Side-chain requirements of a nanobody against a bacterial DNA-binding domain

A protein surface that mixes charged, polar and nonpolar groups poses a difficult chemical problem: a binder must cover the nonpolar parts while compensating any polar group that it removes from water. The site considered here, on a DNA-binding domain-containing protein from Pseudomonadota, is such a surface. Its helices present arginines, leucines, tryptophans and small hydroxyl-bearing residues beside a loop near the N-terminus.

Target sequence: MVEIEPAVADLAPTADQLTPYDEARLRLYLRLLDAEAEGADWREVARIVLKRDPAREPGRSRLCWSTHLSRARWIAGRCFGEAISPGTRKSRRK

Starting nanobody sequence: DVQLVESGGGLVQAGGSLRLSCAASGFTFSDYAMYWGRQAPGKGREWVSGIDADDGSTAYASSVKGRFTISRDNAKNTLYLQMNNLKPEDTALYYCVKDNYDSSTGRYVSSSLFYWGQGTQVTVSS

Backbone model:
Amino acid sequence: MVEIEPAVADLAPTADQLTPYDEARLRLYLRLLDAEAEGADWREVARIVLKRDPAREPGRSRLCWSTHLSRARWIAGRCFGEAISPGTRKSRRK
Amino acid sequence: DVQLVESGGGLVQAGGSLRLSCAASGFTFSDYAMYWGRQAPGKGREWVSGIDADDGSTAYASSVKGRFTISRDNAKNTLYLQMNNLKPEDTALYYCVKDNYDSSTGRYVSSSLFYWGQGTQVTVSS
Repeated sequence: MVEIEPAVADLAPTADQLTPYDEARLRLYLRLLDAEAEGADWREVARIVLKRDPAREPGRSRLCWSTHLSRARWIAGRCFGEAISPGTRKSRRK
Repeated sequence: DVQLVESGGGLVQAGGSLRLSCAASGFTFSDYAMYWGRQAPGKGREWVSGIDADDGSTAYASSVKGRFTISRDNAKNTLYLQMNNLKPEDTALYYCVKDNYDSSTGRYVSSSLFYWGQGTQVTVSS
């Protein structure tokens, strides 16, 4: 079965709340984090996960990857820790 | 210490132009992708534009494509945003932003993924 993925913007959201864009792409964000943990080359990640063409548009693809990776990390931190939540931070560790 | 100092904001009539500048120091400017971000009143931040360090490729938010042009001058450690055909909805605090990703090492140089400047205000009157 073929699954249709939503289109990926050139630049990810930076809002301090989850957006509808984010909610539609949670799997994409998880794939970015998994690829980062494995040390994958950003060009392969941009091509496979973000559906970009880094051979044809390398800089544009990298900006897309960088902003979406940043968003993925923010989302992951929001789900697991208070250190990223802006309303609760004393940065008290553990 | 990384410093990003934005300038060039101001009050302008709809249809007008402004050029924003960002003086960067405390890092090797030419090694890092740079961005402009903005925050309109009552809204969250959004990316406006980005420019890559290696090949100088650019990306733009759809709302500004064709009107705004990001550029950089690595000899002067300066990032620019040329803003043409300004609209009232472009009213925002505009931030210079440094990507902390070092592509040569494949690692971030900071626990924060981006460093945001203090911003320069752009107000577009109708």

All structures and outcomes below come from computational modelling and remain plausible but untested predictions. Residues are numbered sequentially along each chain, not by an antibody scheme. Every substitution is made in the binder, and each trial modifies and is compared with the best design so far, called the reference.

Initially, the nanobody's framework meets the target loop around L11 to T14, CDR1 and CDR2 cover target G59 to T67, and CDR3 extends along the helix from target R62 to R73.

(1) L113->I in CDR3 is predicted to stabilize the complex greatly. Both isomers lie against target L69, S70 and R73, so the contacts alone do not explain the gain. Isoleucine branches closer to the backbone, which may fit the helix better or stiffen the loop. This design becomes the reference.

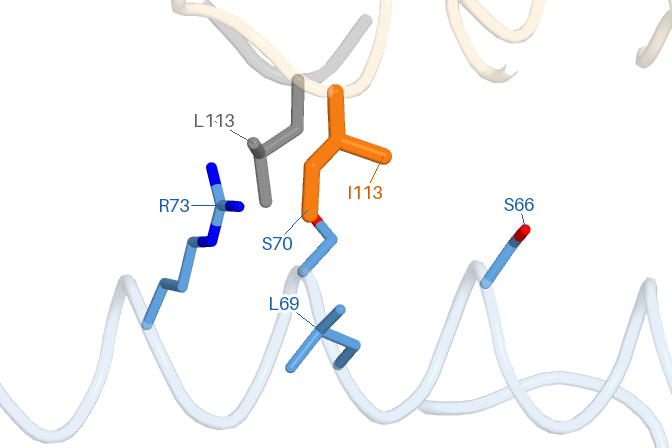
L113->I beside target S66, L69, S70 and R73, with the old side chain gray, the new one orange and target residues blue. Throughout, dashed lines are the polar contacts of just the one model drawn; some don't hold up in repeat predictions, and the text doesn't count them.

(2) With A33->V in CDR1, predicted binding is much weaker. Alanine only grazes target R62 and L63, whereas valine presses on R62. Binder D99 loses its salt bridge to that arginine, and binder Y35 and A59 lose contact with target L11 and D10, respectively. The added bulk probably disturbs how the surrounding surface seats, and alanine stays.

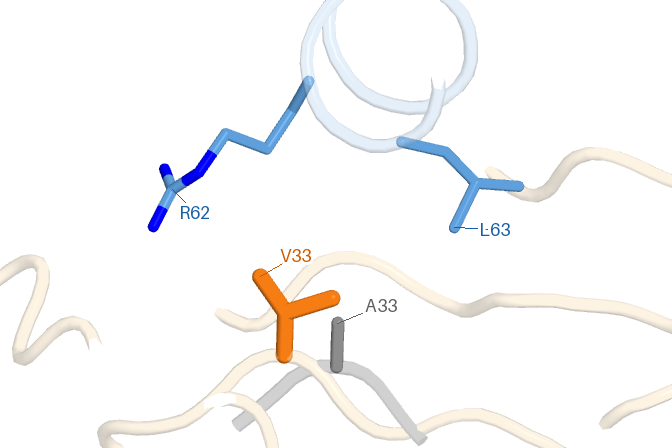
A33->V with target R62 and L63.

(3) F114->Y in CDR3 makes the modelled interface deteriorate sharply. Phenylalanine rests on target S66, T67 and S70; tyrosine keeps the S70 contact and forms hydrogen bonds to S66 and the backbone of S66 and T67. These bonds may not repay the cost of dehydrating and accommodating a hydroxyl against the helix. The reference keeps phenylalanine.

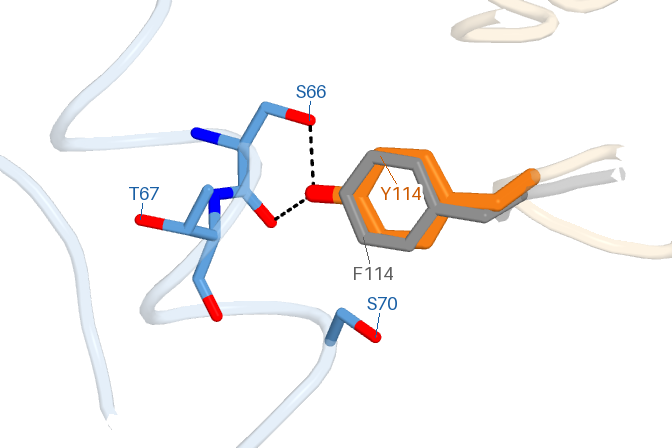
F114->Y with target S66, T67 and S70.

(4) Together, S57->I in CDR2 and F114->I are predicted to destabilize the complex severely. The serine's hydrogen bond to the backbone of target R60 and the ring covering target S66, T67 and S70 are both removed. The variant cannot be placed reliably on the target, and either substitution could be responsible. Neither is kept.

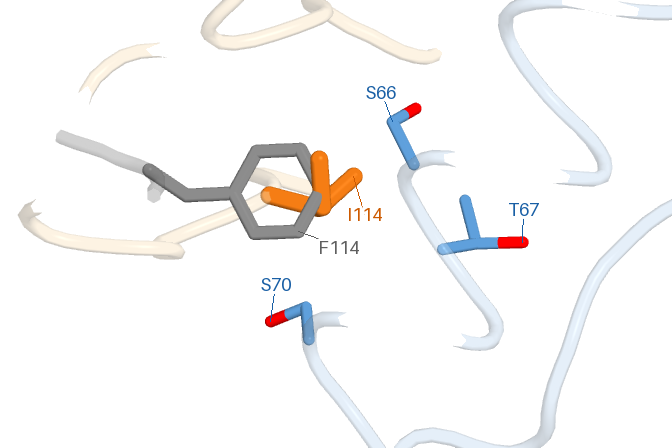
F114->I with target S66, T67 and S70.

(5) D55->P in CDR2 greatly reduces predicted binding. Aspartate hydrogen-bonds to the backbone of target G59, while proline makes no persistent contact, and binder A59 also leaves target D10. Proline lacks the carboxylate and constrains the backbone, so it may both remove an anchor and reshape the loop. Aspartate is retained.

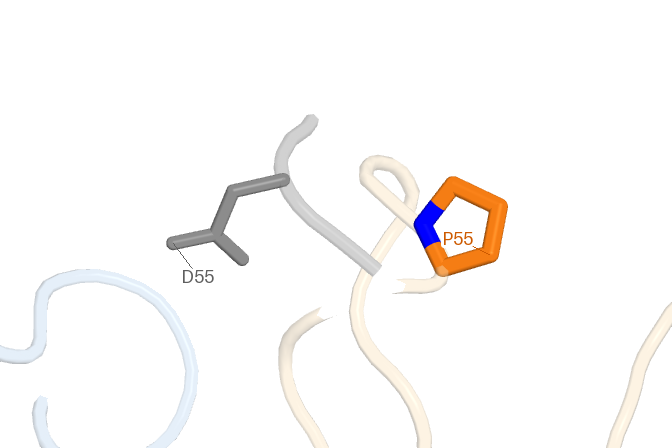
D55->P, with the old binder superposed on the new pose and no target residue near enough to draw.

(6) A33->D weakens predicted binding, though less than valine does. Where alanine makes only marginal contact, aspartate touches target L63 and forms a salt bridge with target R62. Binder D54 also pairs with R62, but binder D99 no longer does. Charge pairing thus appears to be redistributed, perhaps at the cost of crowding a carboxylate against leucine. The reference stands.

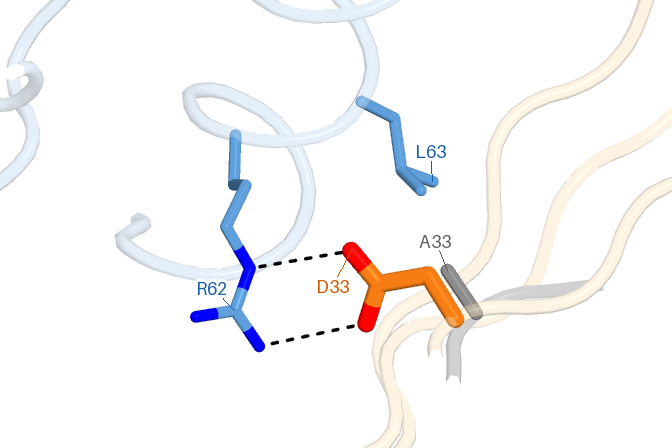
A33->D with target R62 and L63.

(7) The pair Y35->M in CDR1 and Y101->N in CDR3 makes predicted binding far weaker. In the reference, Y35 spans target L11, L63 and T67, and Y101 lies on target W42, R62 and W65. The variant has no dependable pose and is discarded. Loss of broad aromatic surfaces is a plausible cause, although the two effects cannot be separated.

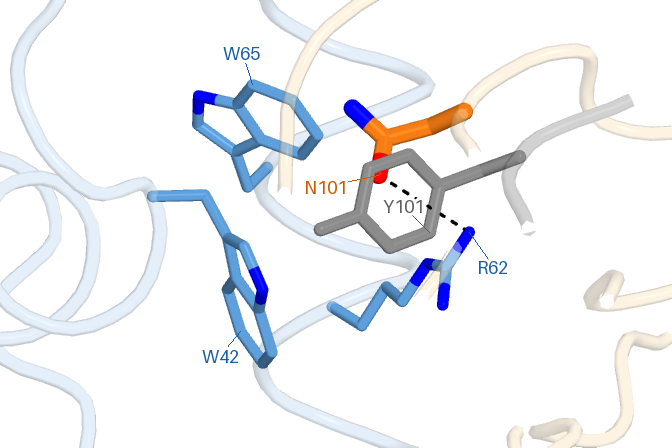
Y101->N with target W42, R62 and W65.

(8) After I51->Y in CDR2, the modelled interface deteriorates markedly. Either residue only brushes target L63, and binder A59 loses its contact with target D10. So small a change in contacts hardly accounts for the result; the larger ring may disturb the nanobody's own packing. Isoleucine remains.

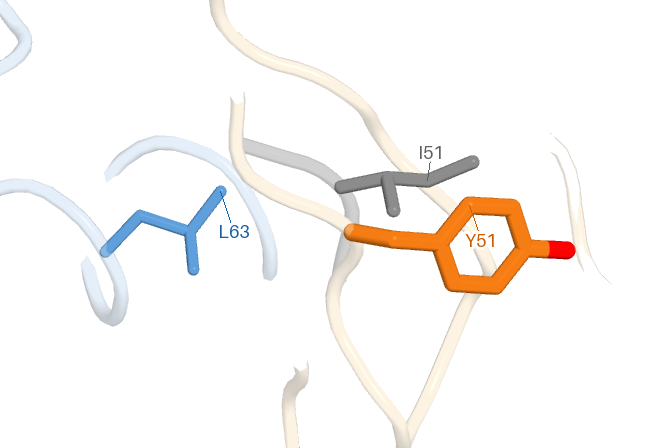
I51->Y with target L63.

(9) Combining A33->P, S57->K, D99->P and F114->L is predicted to destabilize the complex strongly. The set removes the ring at 114 and the bonds from binder D99 to target R62 and S66, introduces prolines into two loops, and puts a positive charge at a position that borders target R60. No credible pose emerges to distinguish these liabilities, and all are dropped.

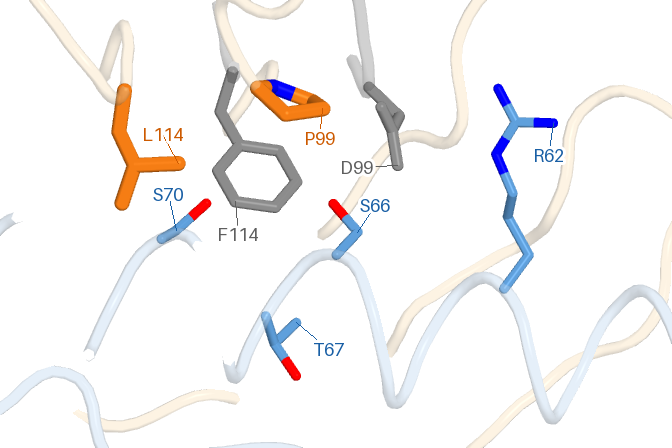
F114->L and D99->P with target R62, S66, T67 and S70.

(10) With Y35->L, I51->L, S57->T and, in CDR3, Y108->F, predicted binding is reduced. Binder L35 keeps target L63 but no longer reaches L11 or T67, and binder A59 loses target D10. Binder L51 remains marginal, T57 adds a hydrogen bond to the target G59 backbone, and F108 adds target L69 to its W65 contact. The shorter reach at 35 may outweigh these gains, but it is not tested alone. The reference is unchanged.

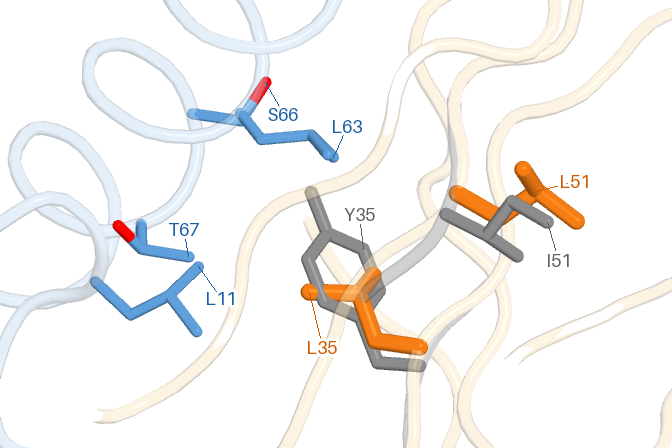
Y35->L and I51->L with target L11, L63, S66 and T67.

(11) I51->R, D55->S, S57->R and Y101->W together leave predicted binding much weaker. The reference uses D55 and S57 to engage the backbone of target G59 and R60, whereas the variant settles into no trustworthy pose. CDR2 becomes considerably more positive near target R60 and R62, which could cause repulsion. The set is rejected without revealing any individual effect.

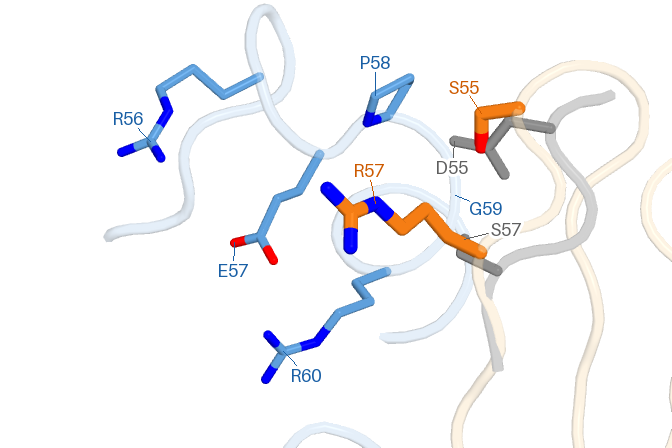
S57->R and D55->S with target R56, E57, P58, G59 and R60.

(12) Under A33->Q, V109->Y, I113->L and F114->Y, the modelled interface deteriorates substantially. Binder Q33 gains a hydrogen bond to target S66, and position 109 stays out of contact. Binder L113 and Y114 now engage only target S70, giving up L69, R73, S66 and T67. New polar bonds seem a poor exchange for this packing, and the changes at 113 and 114 are each already known to be unfavorable in the model. None is adopted.

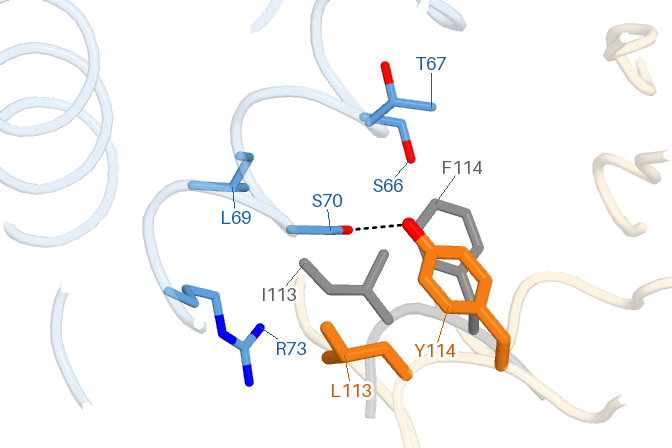
I113->L and F114->Y with target S66, T67, L69, S70 and R73.

(13) D52->G in CDR2 with Y101->W improves predicted binding. Glycine gives up the aspartate's salt bridge to target R62 and its packing on G59, and binder D99 also loses its salt bridge. Tryptophan lies on target W42 and R62 but not W65, while binder Y108 gains hydrogen bonds to target R62 and W65, and binder D55 reaches target P58. An indole can shelter an arginine well, though neither substitution is isolated here. Both enter the reference, showing that these salt bridges are dispensable in the model.

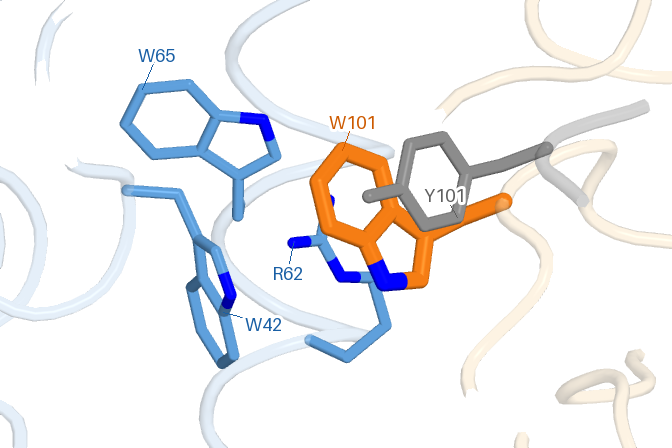
Y101->W with target W42, R62 and W65.

(14) Y35->H with I113->V is predicted to destabilize the complex considerably. The nanobody adopts a different pose, in which H35 retains target L63 but not L11 or T67, and V113 loses the whole patch of target S66, L69, S70 and R73. Both replacements are smaller and may be too short to hold the original arrangement. The reference is kept.

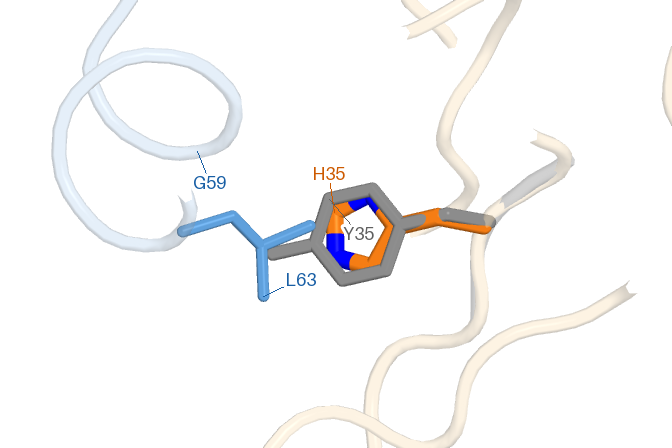
Y35->H with target G59 and L63, the old binder being superposed on the new pose.

(15) With D31->S in CDR1, G52->D in CDR2, and T105->I and S111->P in CDR3, predicted binding is stronger. Positions 31 and 105 make no lasting target contact before or after. The restored D52 packs on target G59 without regaining its salt bridge, and P111 preserves the serine's backbone hydrogen bond to target R73. Binder S57 gains target G59, while framework R45 and E46 lose backbone bonds to target T14 as R45 packs on it and bonds to the A15 backbone. Proline may preorganize CDR3, but the gain belongs to the set, which is carried forward whole.

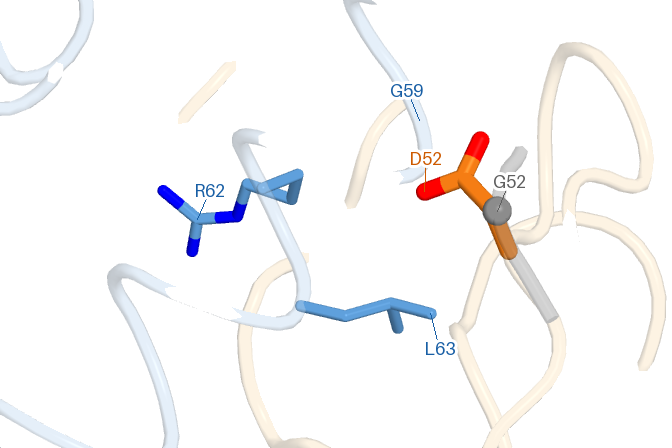
G52->D with target G59, R62 and L63.

(16) D99->E with F114->N, both in CDR3, sharply reduces predicted binding. In the reference, D99 hydrogen-bonds to target S66 and F114 covers S66, T67 and S70; the variant's placement is too uncertain to assign contacts. A longer acid and a small amide in place of a ring could each spoil this fit. Both are discarded.

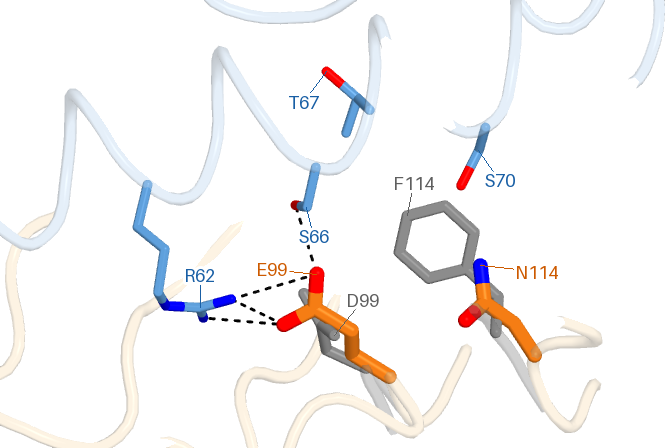
F114->N and D99->E with target R62, S66, T67 and S70.

(17) The combination D55->S, S57->Y, A59->W and F114->N weakens predicted binding. Binder Y57 adds target L63 to its G59 and R60 contacts, and W59 keeps the alanine's partners, target D10 and L11. However, S55 loses the bond to target G59, N114 only skims target S70, and framework contacts shift, with W47 leaving target T67. The new rings apparently fail to compensate, and the reference stays.

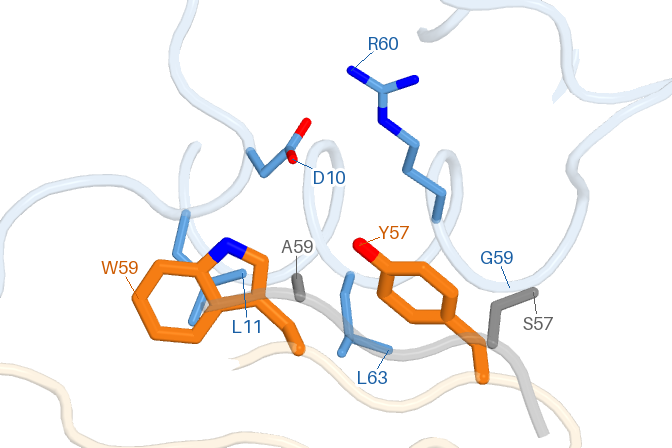
S57->Y and A59->W with target D10, L11, G59, R60 and L63.

(18) S57->G leaves predicted binding essentially unchanged. Packing on target G59 and R60 fades to a light touch, and binder Y35 loses target L11, but binder D52 and D99 regain salt bridges with target R62. The gains and losses may cancel, suggesting that the serine side chain is not essential. It nevertheless remains in the reference.

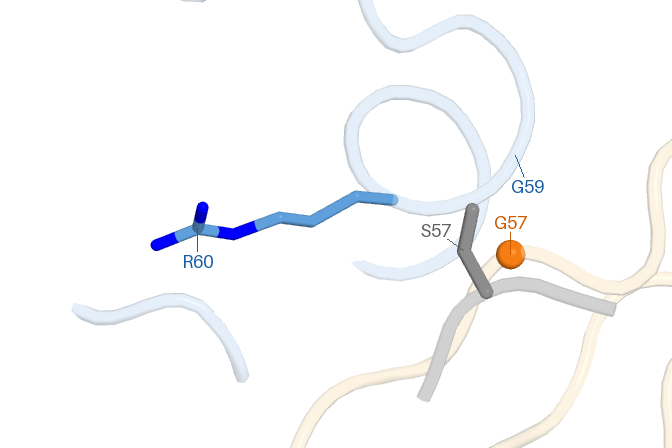
S57->G with target G59 and R60.

(19) A33->I, G50->I in CDR2, S57->Q and Y108->Q are together predicted to destabilize the complex heavily. Binder A33 and G50 lie close to target L63, where isoleucines could cause crowding, and Y108 supplies both a hydrogen bond to target R62 and packing on W65 and L69. Without a reliable pose for the variant, the cause remains unresolved. The substitutions are not kept.

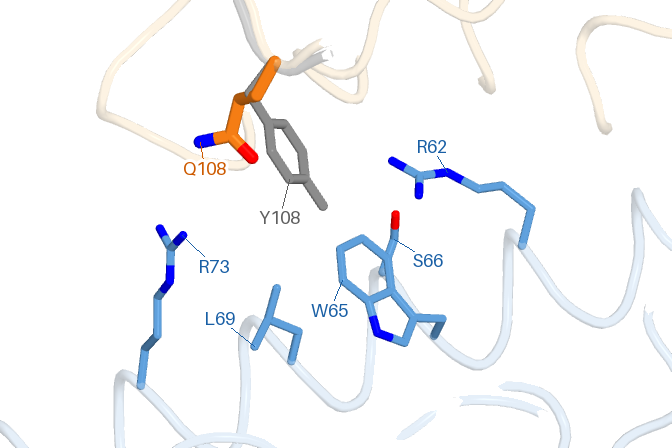
Y108->Q with target R62, W65, S66, L69 and R73, the variant being superposed on the earlier design's pose.

The best design overall is that of trial 15, which differs from the start by D31->S, Y101->W, T105->I, S111->P and L113->I. Its interface is modelled with confidence, and its predicted binding is much stronger than that of the starting nanobody.

Final sequence: DVQLVESGGGLVQAGGSLRLSCAASGFTFSSYAMYWGRQAPGKGREWVSGIDADDGSTAYASSVKGRFTISRDNAKNTLYLQMNNLKPEDTALYYCVKDNWDSSIGRYVSPSIFYWGQGTQVTVSS

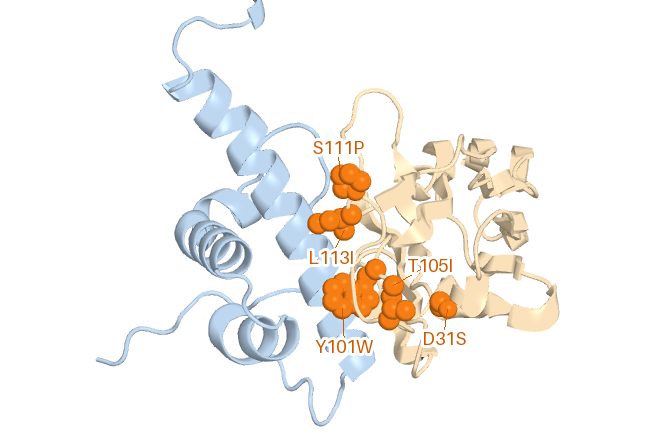
The final complex, with the target pale blue, the binder pale orange and side chains that differ from the start as orange spheres.

For this target, the predictions favor a closely fitted, largely aromatic surface along the helix from R62 to R73. Single substitutions give the clearest support for binder I113 against target L69, S70 and R73, for F114 over S66, T67 and S70, and for an aspartate at 55 that bonds to the target G59 backbone. Combined substitutions suggest keeping large aromatic residues at binder 35, bridging target L11, L63 and T67; at 101, against W42 and R62; and at 108, over W65 and L69. Binder D99 supplies a hydrogen bond to target S66, and framework R45 and W47 hold the target loop.

The predictions also favor alanine at binder 33 and a small residue at 57. They disfavor added bulk at 33 or 51, proline at 55, a hydroxyl on the ring at 114 and, less certainly, positive charge in CDR2. Extra hydrogen bonds or salt bridges to target R62 and S66 are not in themselves a route to stronger predicted binding, particularly when they come at the expense of packing.